# A minibinder for the cAMP-dependent protein kinase regulatory subunit of Saliniradius amylolyticus

Target: MLSQVRIMEILARLPLFRGLTSDERHYILSMPKHFVSFRPKKRLIVEGSHEPFFYVLLSGEAQVFQHQQFVGTVTGGEFIGEMGFICNEPRSATVIATETVVALKLDKESFRMLPARIRELIKDQIIAGLVNRINVQNKVNLSLREQLQRQ

Starting binder: SSERLRRALRSARPQRREVQEEAARRSRMPSSGEADELVIRLFQSLALNDALIERLIDIIERFVEEDERDERRRRRRRRRRAS

Predicted complex (target, then binder):
Amino acid sequence: MLSQVRIMEILARLPLFRGLTSDERHYILSMPKHFVSFRPKKRLIVEGSHEPFFYVLLSGEAQVFQHQQFVGTVTGGEFIGEMGFICNEPRSATVIATETVVALKLDKESFRMLPARIRELIKDQIIAGLVNRINVQNKVNLSLREQLQRQ
Amino acid sequence: SSERLRRALRSARPQRREVQEEAARRSRMPSSGEADELVIRLFQSLALNDALIERLIDIIERFVEEDERDERRRRRRRRRRAS
């Protein structure tokens, strides 16, 4: 059971929601069927499945696996399944909770019905996340090229 | 040259001819296993980077298409109120 008090505390903490007005926060709380929780070891998504929704992680931690290999973790404020949702593709990873996870579950209808500011912040964060991954990879590329030059 | 380097060349989707030419040159020269591994890692890293950029472009295009649909709906509502 998810309480409004706990959800409000989470929304006040996360950068994605920090700038919201009280009315905007109350609107999100009016979507109770879209708040879900996962016990440790439960799968949030499974690689290869095709599901028309994604999660915004509100609290807790989960591990990400691709081809059964650990590739990283996700925590509050990050997204799970957003690429398959936006691009209409099968899940590229399996995500498993390592502690109790609270998440906001969004399908196409509920995403469209979000306050416009929240929807735009989510879009901005998805783009920023991809840009960050590209920048990290660019630094790896530069480091590897520098190591090769010393050979 | 190592077979791992040749596999990396085959499996990548090269948009970067220069990296492929460098990997081929190194596979023909005496080199340490460390140097071969670095070339493999670099090629894999570049292939991942290209995939991420393609994904970013696709995401932006989808968001633009959604915004254009929303703007058309808002224009229809404004015209109805004005009449």

All structures and binding outcomes here are computed predictions, and none has been measured in an experiment.

## The ends of the binding face on helix 2

Problem: Is the interaction with the target likely to be reinforced by F63H?

Solution: No, likely undermined, and badly. In the starting design, our first reference, binder F63 rests against target I86, K123 and I127. The mutant cannot be placed reliably on the target. Histidine is smaller and more polar, and probably suits this greasy patch poorly.

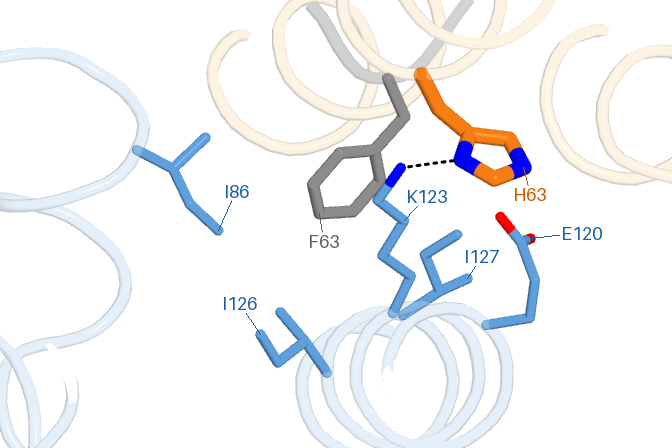
F63H near target I86, K123 and I127, with the old side chain gray, the new one orange and target residues blue. Only one of the repeated predictions is pictured each time, with dashes for its possible hydrogen bonds; the text follows the consensus of the predictions, so the two can differ.

Problem: Quick sanity check on R41F: gain, loss, or wash?

Solution: A large predicted loss. Binder R41 lies against target L144, but with phenylalanine no dependable complex emerges. A rigid ring may fit worse than a flexible chain with a polar tip, even beside a leucine.

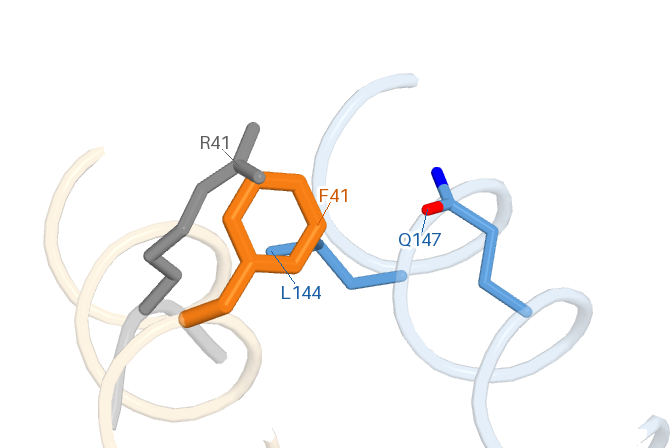
R41F laid onto the reference pose, near target L144 and Q147.

Problem: Do L46Y and F63L make this binder stickier to the target?

Solution: No, far less sticky in the prediction. Binder L46 touches target N141 and F63 covers the I86 patch, while the mutant's position is uncertain. Leucine may underfill the space left by F63, but either edit could be responsible.

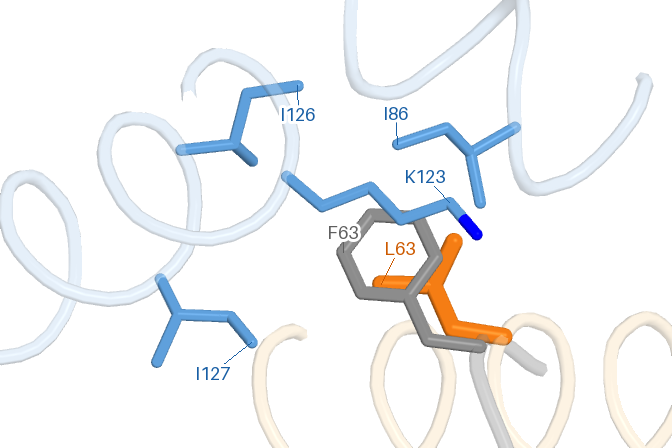
F63L near target I86, K123, I126 and I127.

Problem: Are L38R and S45Y likely to make the binder stickier toward the target?

Solution: No, likely much less sticky. Binder L38 nestles against target Q147, L148 and Q151, and S45 hydrogen-bonds to target Q137 and N141. The mutant has no trustworthy binding mode. Charge beside L148 or crowding near N141 could explain this.

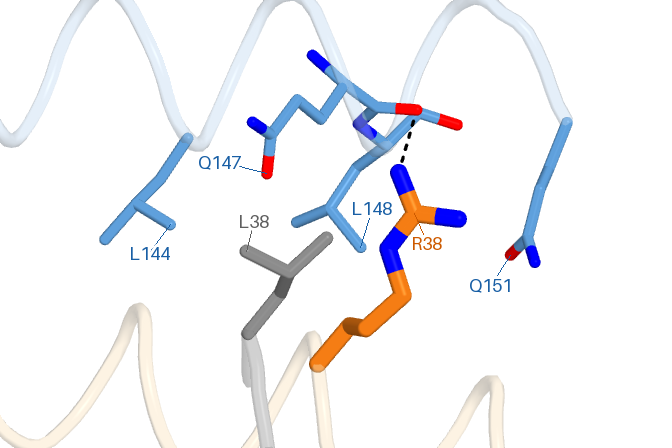
L38R near target L144, Q147, L148 and Q151.

## The middle of helix 2 and its surroundings

Problem: Suppose S45G and D70Q were introduced into the binder. What would happen to its binding?

Solution: It would likely improve. Serine's hydrogen bonds to target Q137 and N141 give way to a backbone bond from G45 to N141. Binder Q70 grazes target R112 and R119, where D70 had no lasting contact. Glycine may let the helices sit closer, though neither edit is isolated. Both enter the reference, despite binder D58 now lying near the like-charged target E89.

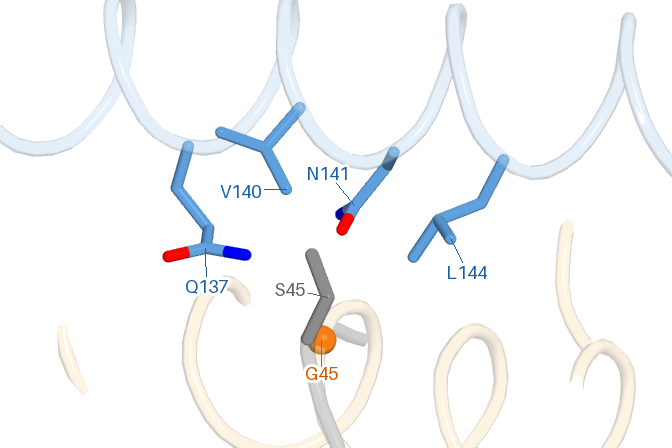
S45G near target Q137, V140, N141 and L144.

Problem: What happens to binding if we go with V19T, E34R, L38I and R81G?

Solution: Predicted binding gets weaker. Binder positions 19 and 81 stay clear of the target, and position 34 loses its faint touch on target Q151. I38 keeps only Q151 of leucine's partners. The binder shifts: its V39, L42 and F43 gain contacts toward the target helix's end, but R41 and L42 leave target L144, and L42 leaves N141. That trade may be the cost.

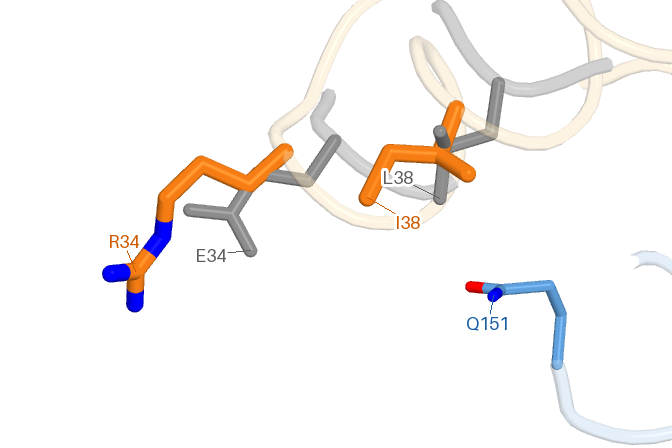
L38I and E34R near target Q151, with the old binder laid onto the new pose.

Problem: Is the interaction likely to be reinforced by L46Q?

Solution: No, likely undermined severely. Binder L46 only brushes target N141, yet glutamine leaves the complex ill-defined. So light a contact does not explain the result; perhaps a large, mostly nonpolar side chain here supports the binder's own fold.

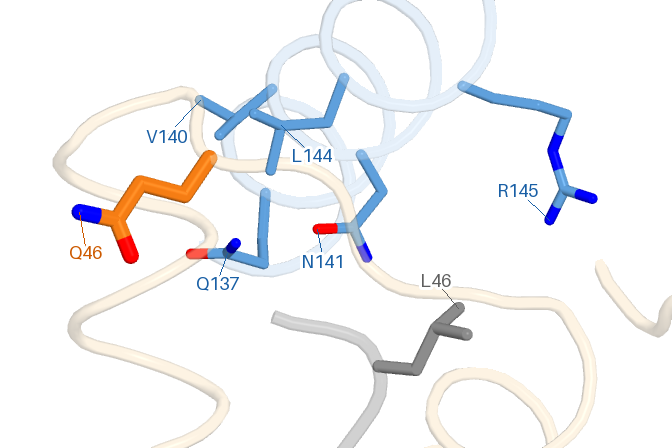
L46Q laid onto the reference pose, near target Q137, N141 and R145.

Problem: Quick sanity check on G45S with L46Y: gain, loss, or wash?

Solution: A predicted loss. Binder S45 regains its hydrogen bonds to target Q137 and N141, and Y46 leans on N141 more fully than leucine does. More contact need not mean a better fit. Since Y46 can still dock here, suspicion for the earlier L46Y and F63L result leans toward F63L.

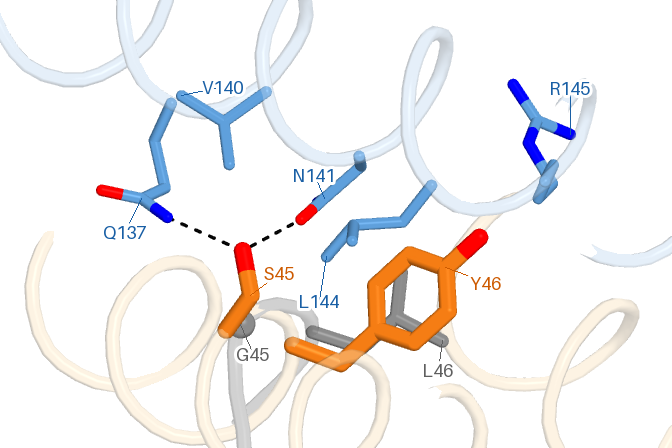
G45S and L46Y near target Q137, N141 and L144.

Problem: Do E34V, A35F, L38R and F63I make this binder stickier?

Solution: No, it is modelled as far less sticky, with no settled position. In the reference, binder E34, A35 and L38 gather around target Q151, and F63 covers target I86, K123 and I127. Both ends of the interface change together, so no single edit can be blamed.

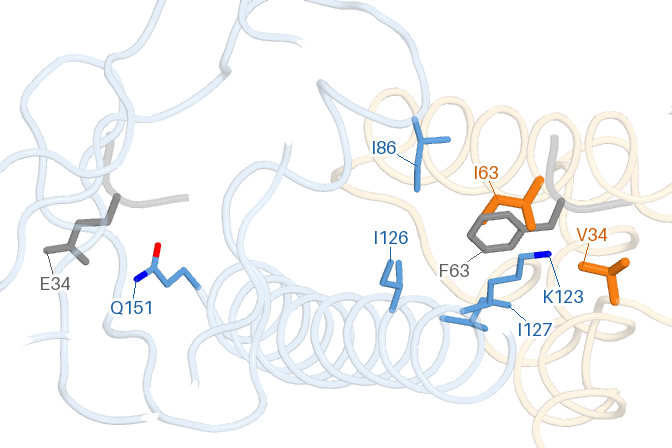
F63I and E34V, with target I86, K123, I127 and Q151.

## Around target I86, E89 and L148

Problem: Is D58R likely to make the binder stickier toward the target?

Solution: Yes, likely stickier. Binder D58 puts a negative charge beside target E89. Arginine instead forms a salt bridge with E89 and lies against target C87. Turning repulsion into attraction plausibly explains the gain, and R58 joins the reference.

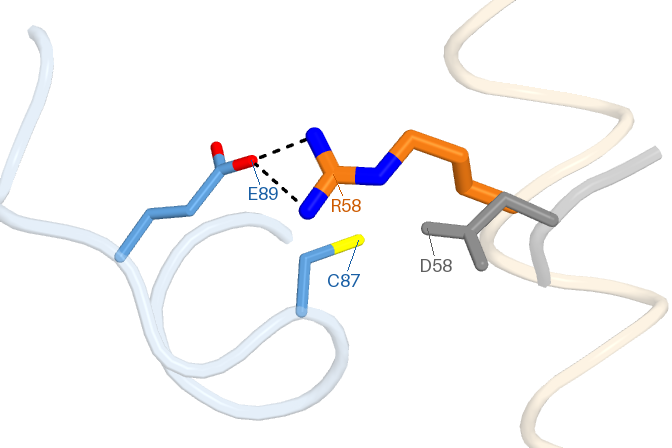
D58R near target C87 and E89.

Problem: Suppose L38I and F63W were introduced. What would happen to binding?

Solution: It would probably weaken. Both keep their old partners, with I38 adding target L144 and W63 adding target I126. Elsewhere, binder R26 moves from target R145 to L148, and binder L56 loses target V131 and I134. Loosening that central hydrophobic contact may outweigh the additions.

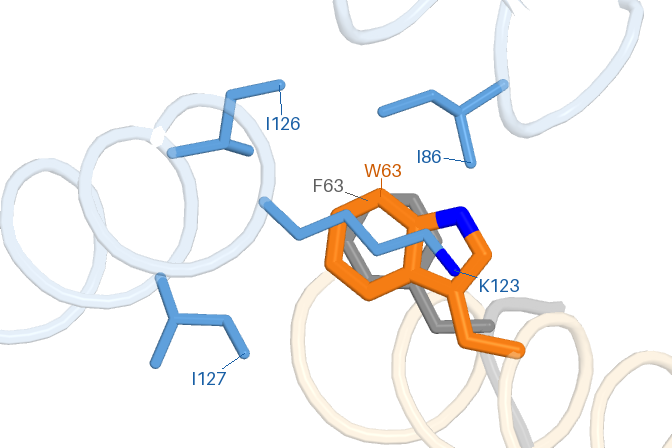
F63W near target I86, K123, I126 and I127.

Problem: What happens to binding if we go with F63N?

Solution: Predicted binding gets much weaker, and no convincing complex forms. A small polar amide probably cannot replace the ring against target I86, K123 and I127. Of the replacements at binder position 63, only the large aromatic tryptophan appears in a mutant that stays clearly docked.

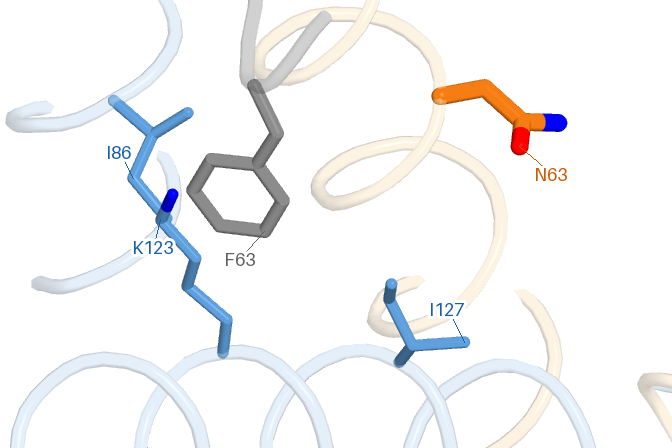
F63N laid onto the reference pose, near target I86, K123 and I127.

Problem: Is the interaction likely to be reinforced by L38I alone?

Solution: No, likely undermined. I38 keeps target Q147, L148 and Q151 and adds L144, so its own contacts do not explain the loss. Elsewhere, binder E18 gains a salt bridge to target R145 and binder R26 engages L148, but salt bridges from binder E22 to R145 and binder R4 to target D124 disappear. This also means F63W need not be the cause of the loss it shares with L38I.

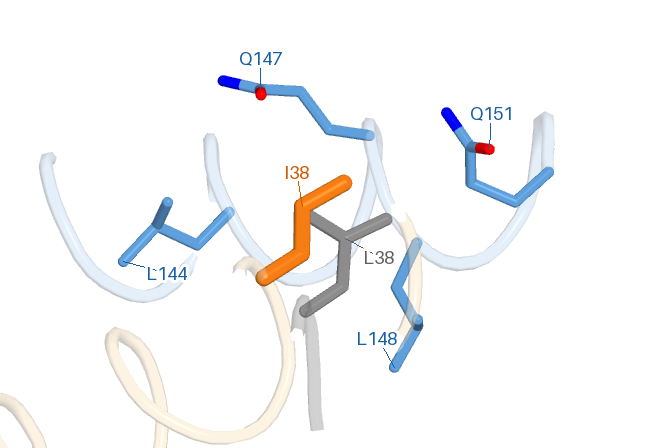
L38I near target L144, Q147, L148 and Q151.

## Along the target's long helix

Problem: Quick sanity check on R41I, L48V, R55Q and E66D: gain, loss, or wash?

Solution: A large predicted loss, with docking left uncertain. Binder R41 meets target L144, L48 meets Q137, and E66 skims R112. Binder R55 touches target M83 and forms a salt bridge with E89, which glutamine cannot do. Isoleucine and valine also favor helices less than the residues they replace. Any of these changes could contribute.

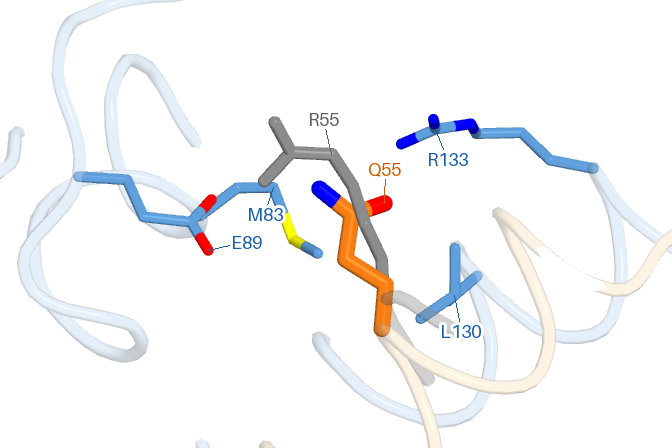
R55Q near target M83, E89, L130 and R133.

Problem: Do L5Q, E22M, E34M and G45K make this binder stickier?

Solution: No, it is expected to be far less sticky, and its placement is unreliable. Binder L5 and E34 only graze target I127 and Q151, respectively. Likelier culprits are E22M, which removes the charge paired with target R145, and G45K, which puts a long side chain where the backbone meets target N141.

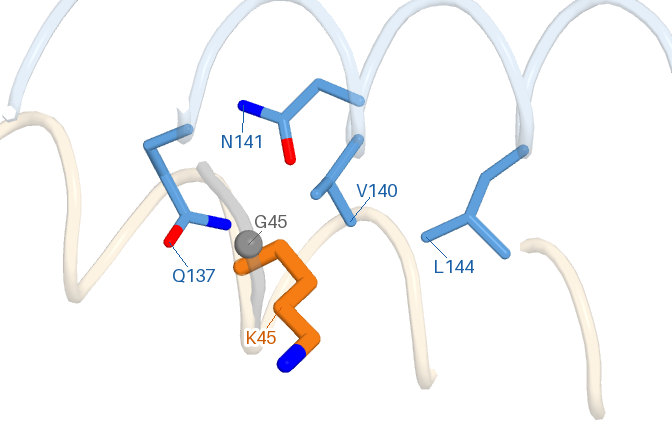
G45K near target Q137, V140, N141 and L144.

Problem: Are A8L, D36N, L38I and R41Q likely to make the binder stickier toward the target?

Solution: Yes, likely stickier. Binder L8 gains a light touch on target I127, while N36, like D36, stays off the target. I38 again adds target L144, and Q41 keeps arginine's contact with L144 without the charge. Because L38I alone is unfavorable, the gain presumably depends on one or more of its companions. All four are kept.

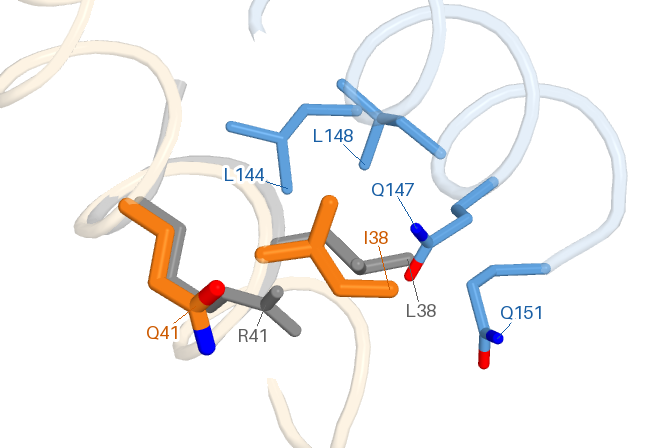
L38I and R41Q near target L144, Q147, L148 and Q151.

## What the target favors

The best design carries A8L, D36N, L38I, R41Q, S45G, D58R and D70Q. It has a confidently modelled interface and is predicted to bind far better than the start.

Final binder: SSERLRRLLRSARPQRREVQEEAARRSRMPSSGEANEIVIQLFQGLALNDALIERLIRIIERFVEEDERQERRRRRRRRRRAS

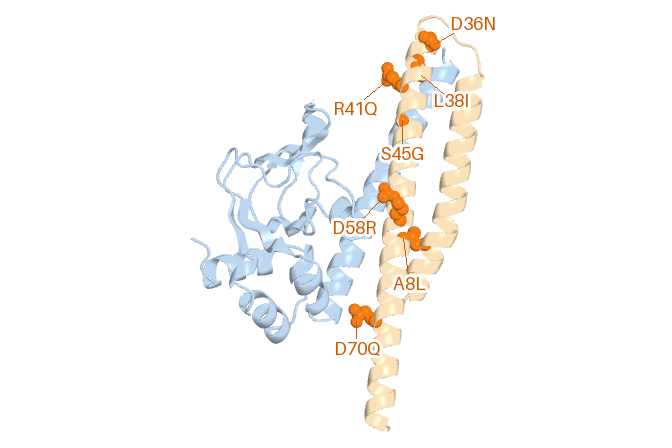
The whole final complex, target pale blue and binder pale orange, with side chains that differ from the start as orange spheres.

The predictions favor a long binder helix with a largely hydrophobic face. Binder I38, V39 and L42 cover the region of target L144 and L148. Binder L52, I53 and L56 meet target I134, while I59 and F63 cover target I86. Position 63 appears to need a large nonpolar aromatic ring, and position 46 does best as leucine.

Among polar contacts, the clearest preference is arginine at binder position 58, facing target E89. The best design also pairs binder E22 with target R145, D67 with K123, and N49 with N138. A tiny residue at binder position 45 and a flexible polar one at 41 appear to suit the surface around target N141 and L144, although those gains come with other edits.

The predictions disfavor histidine or asparagine at binder position 63, phenylalanine at 41, glutamine at 46 and aspartate at 58. Bulk at 45 and arginine at 38 are suspect, but appear only in combinations. Isoleucine at 38 is unfavorable on its own, a reminder that an added contact does not guarantee better predicted binding.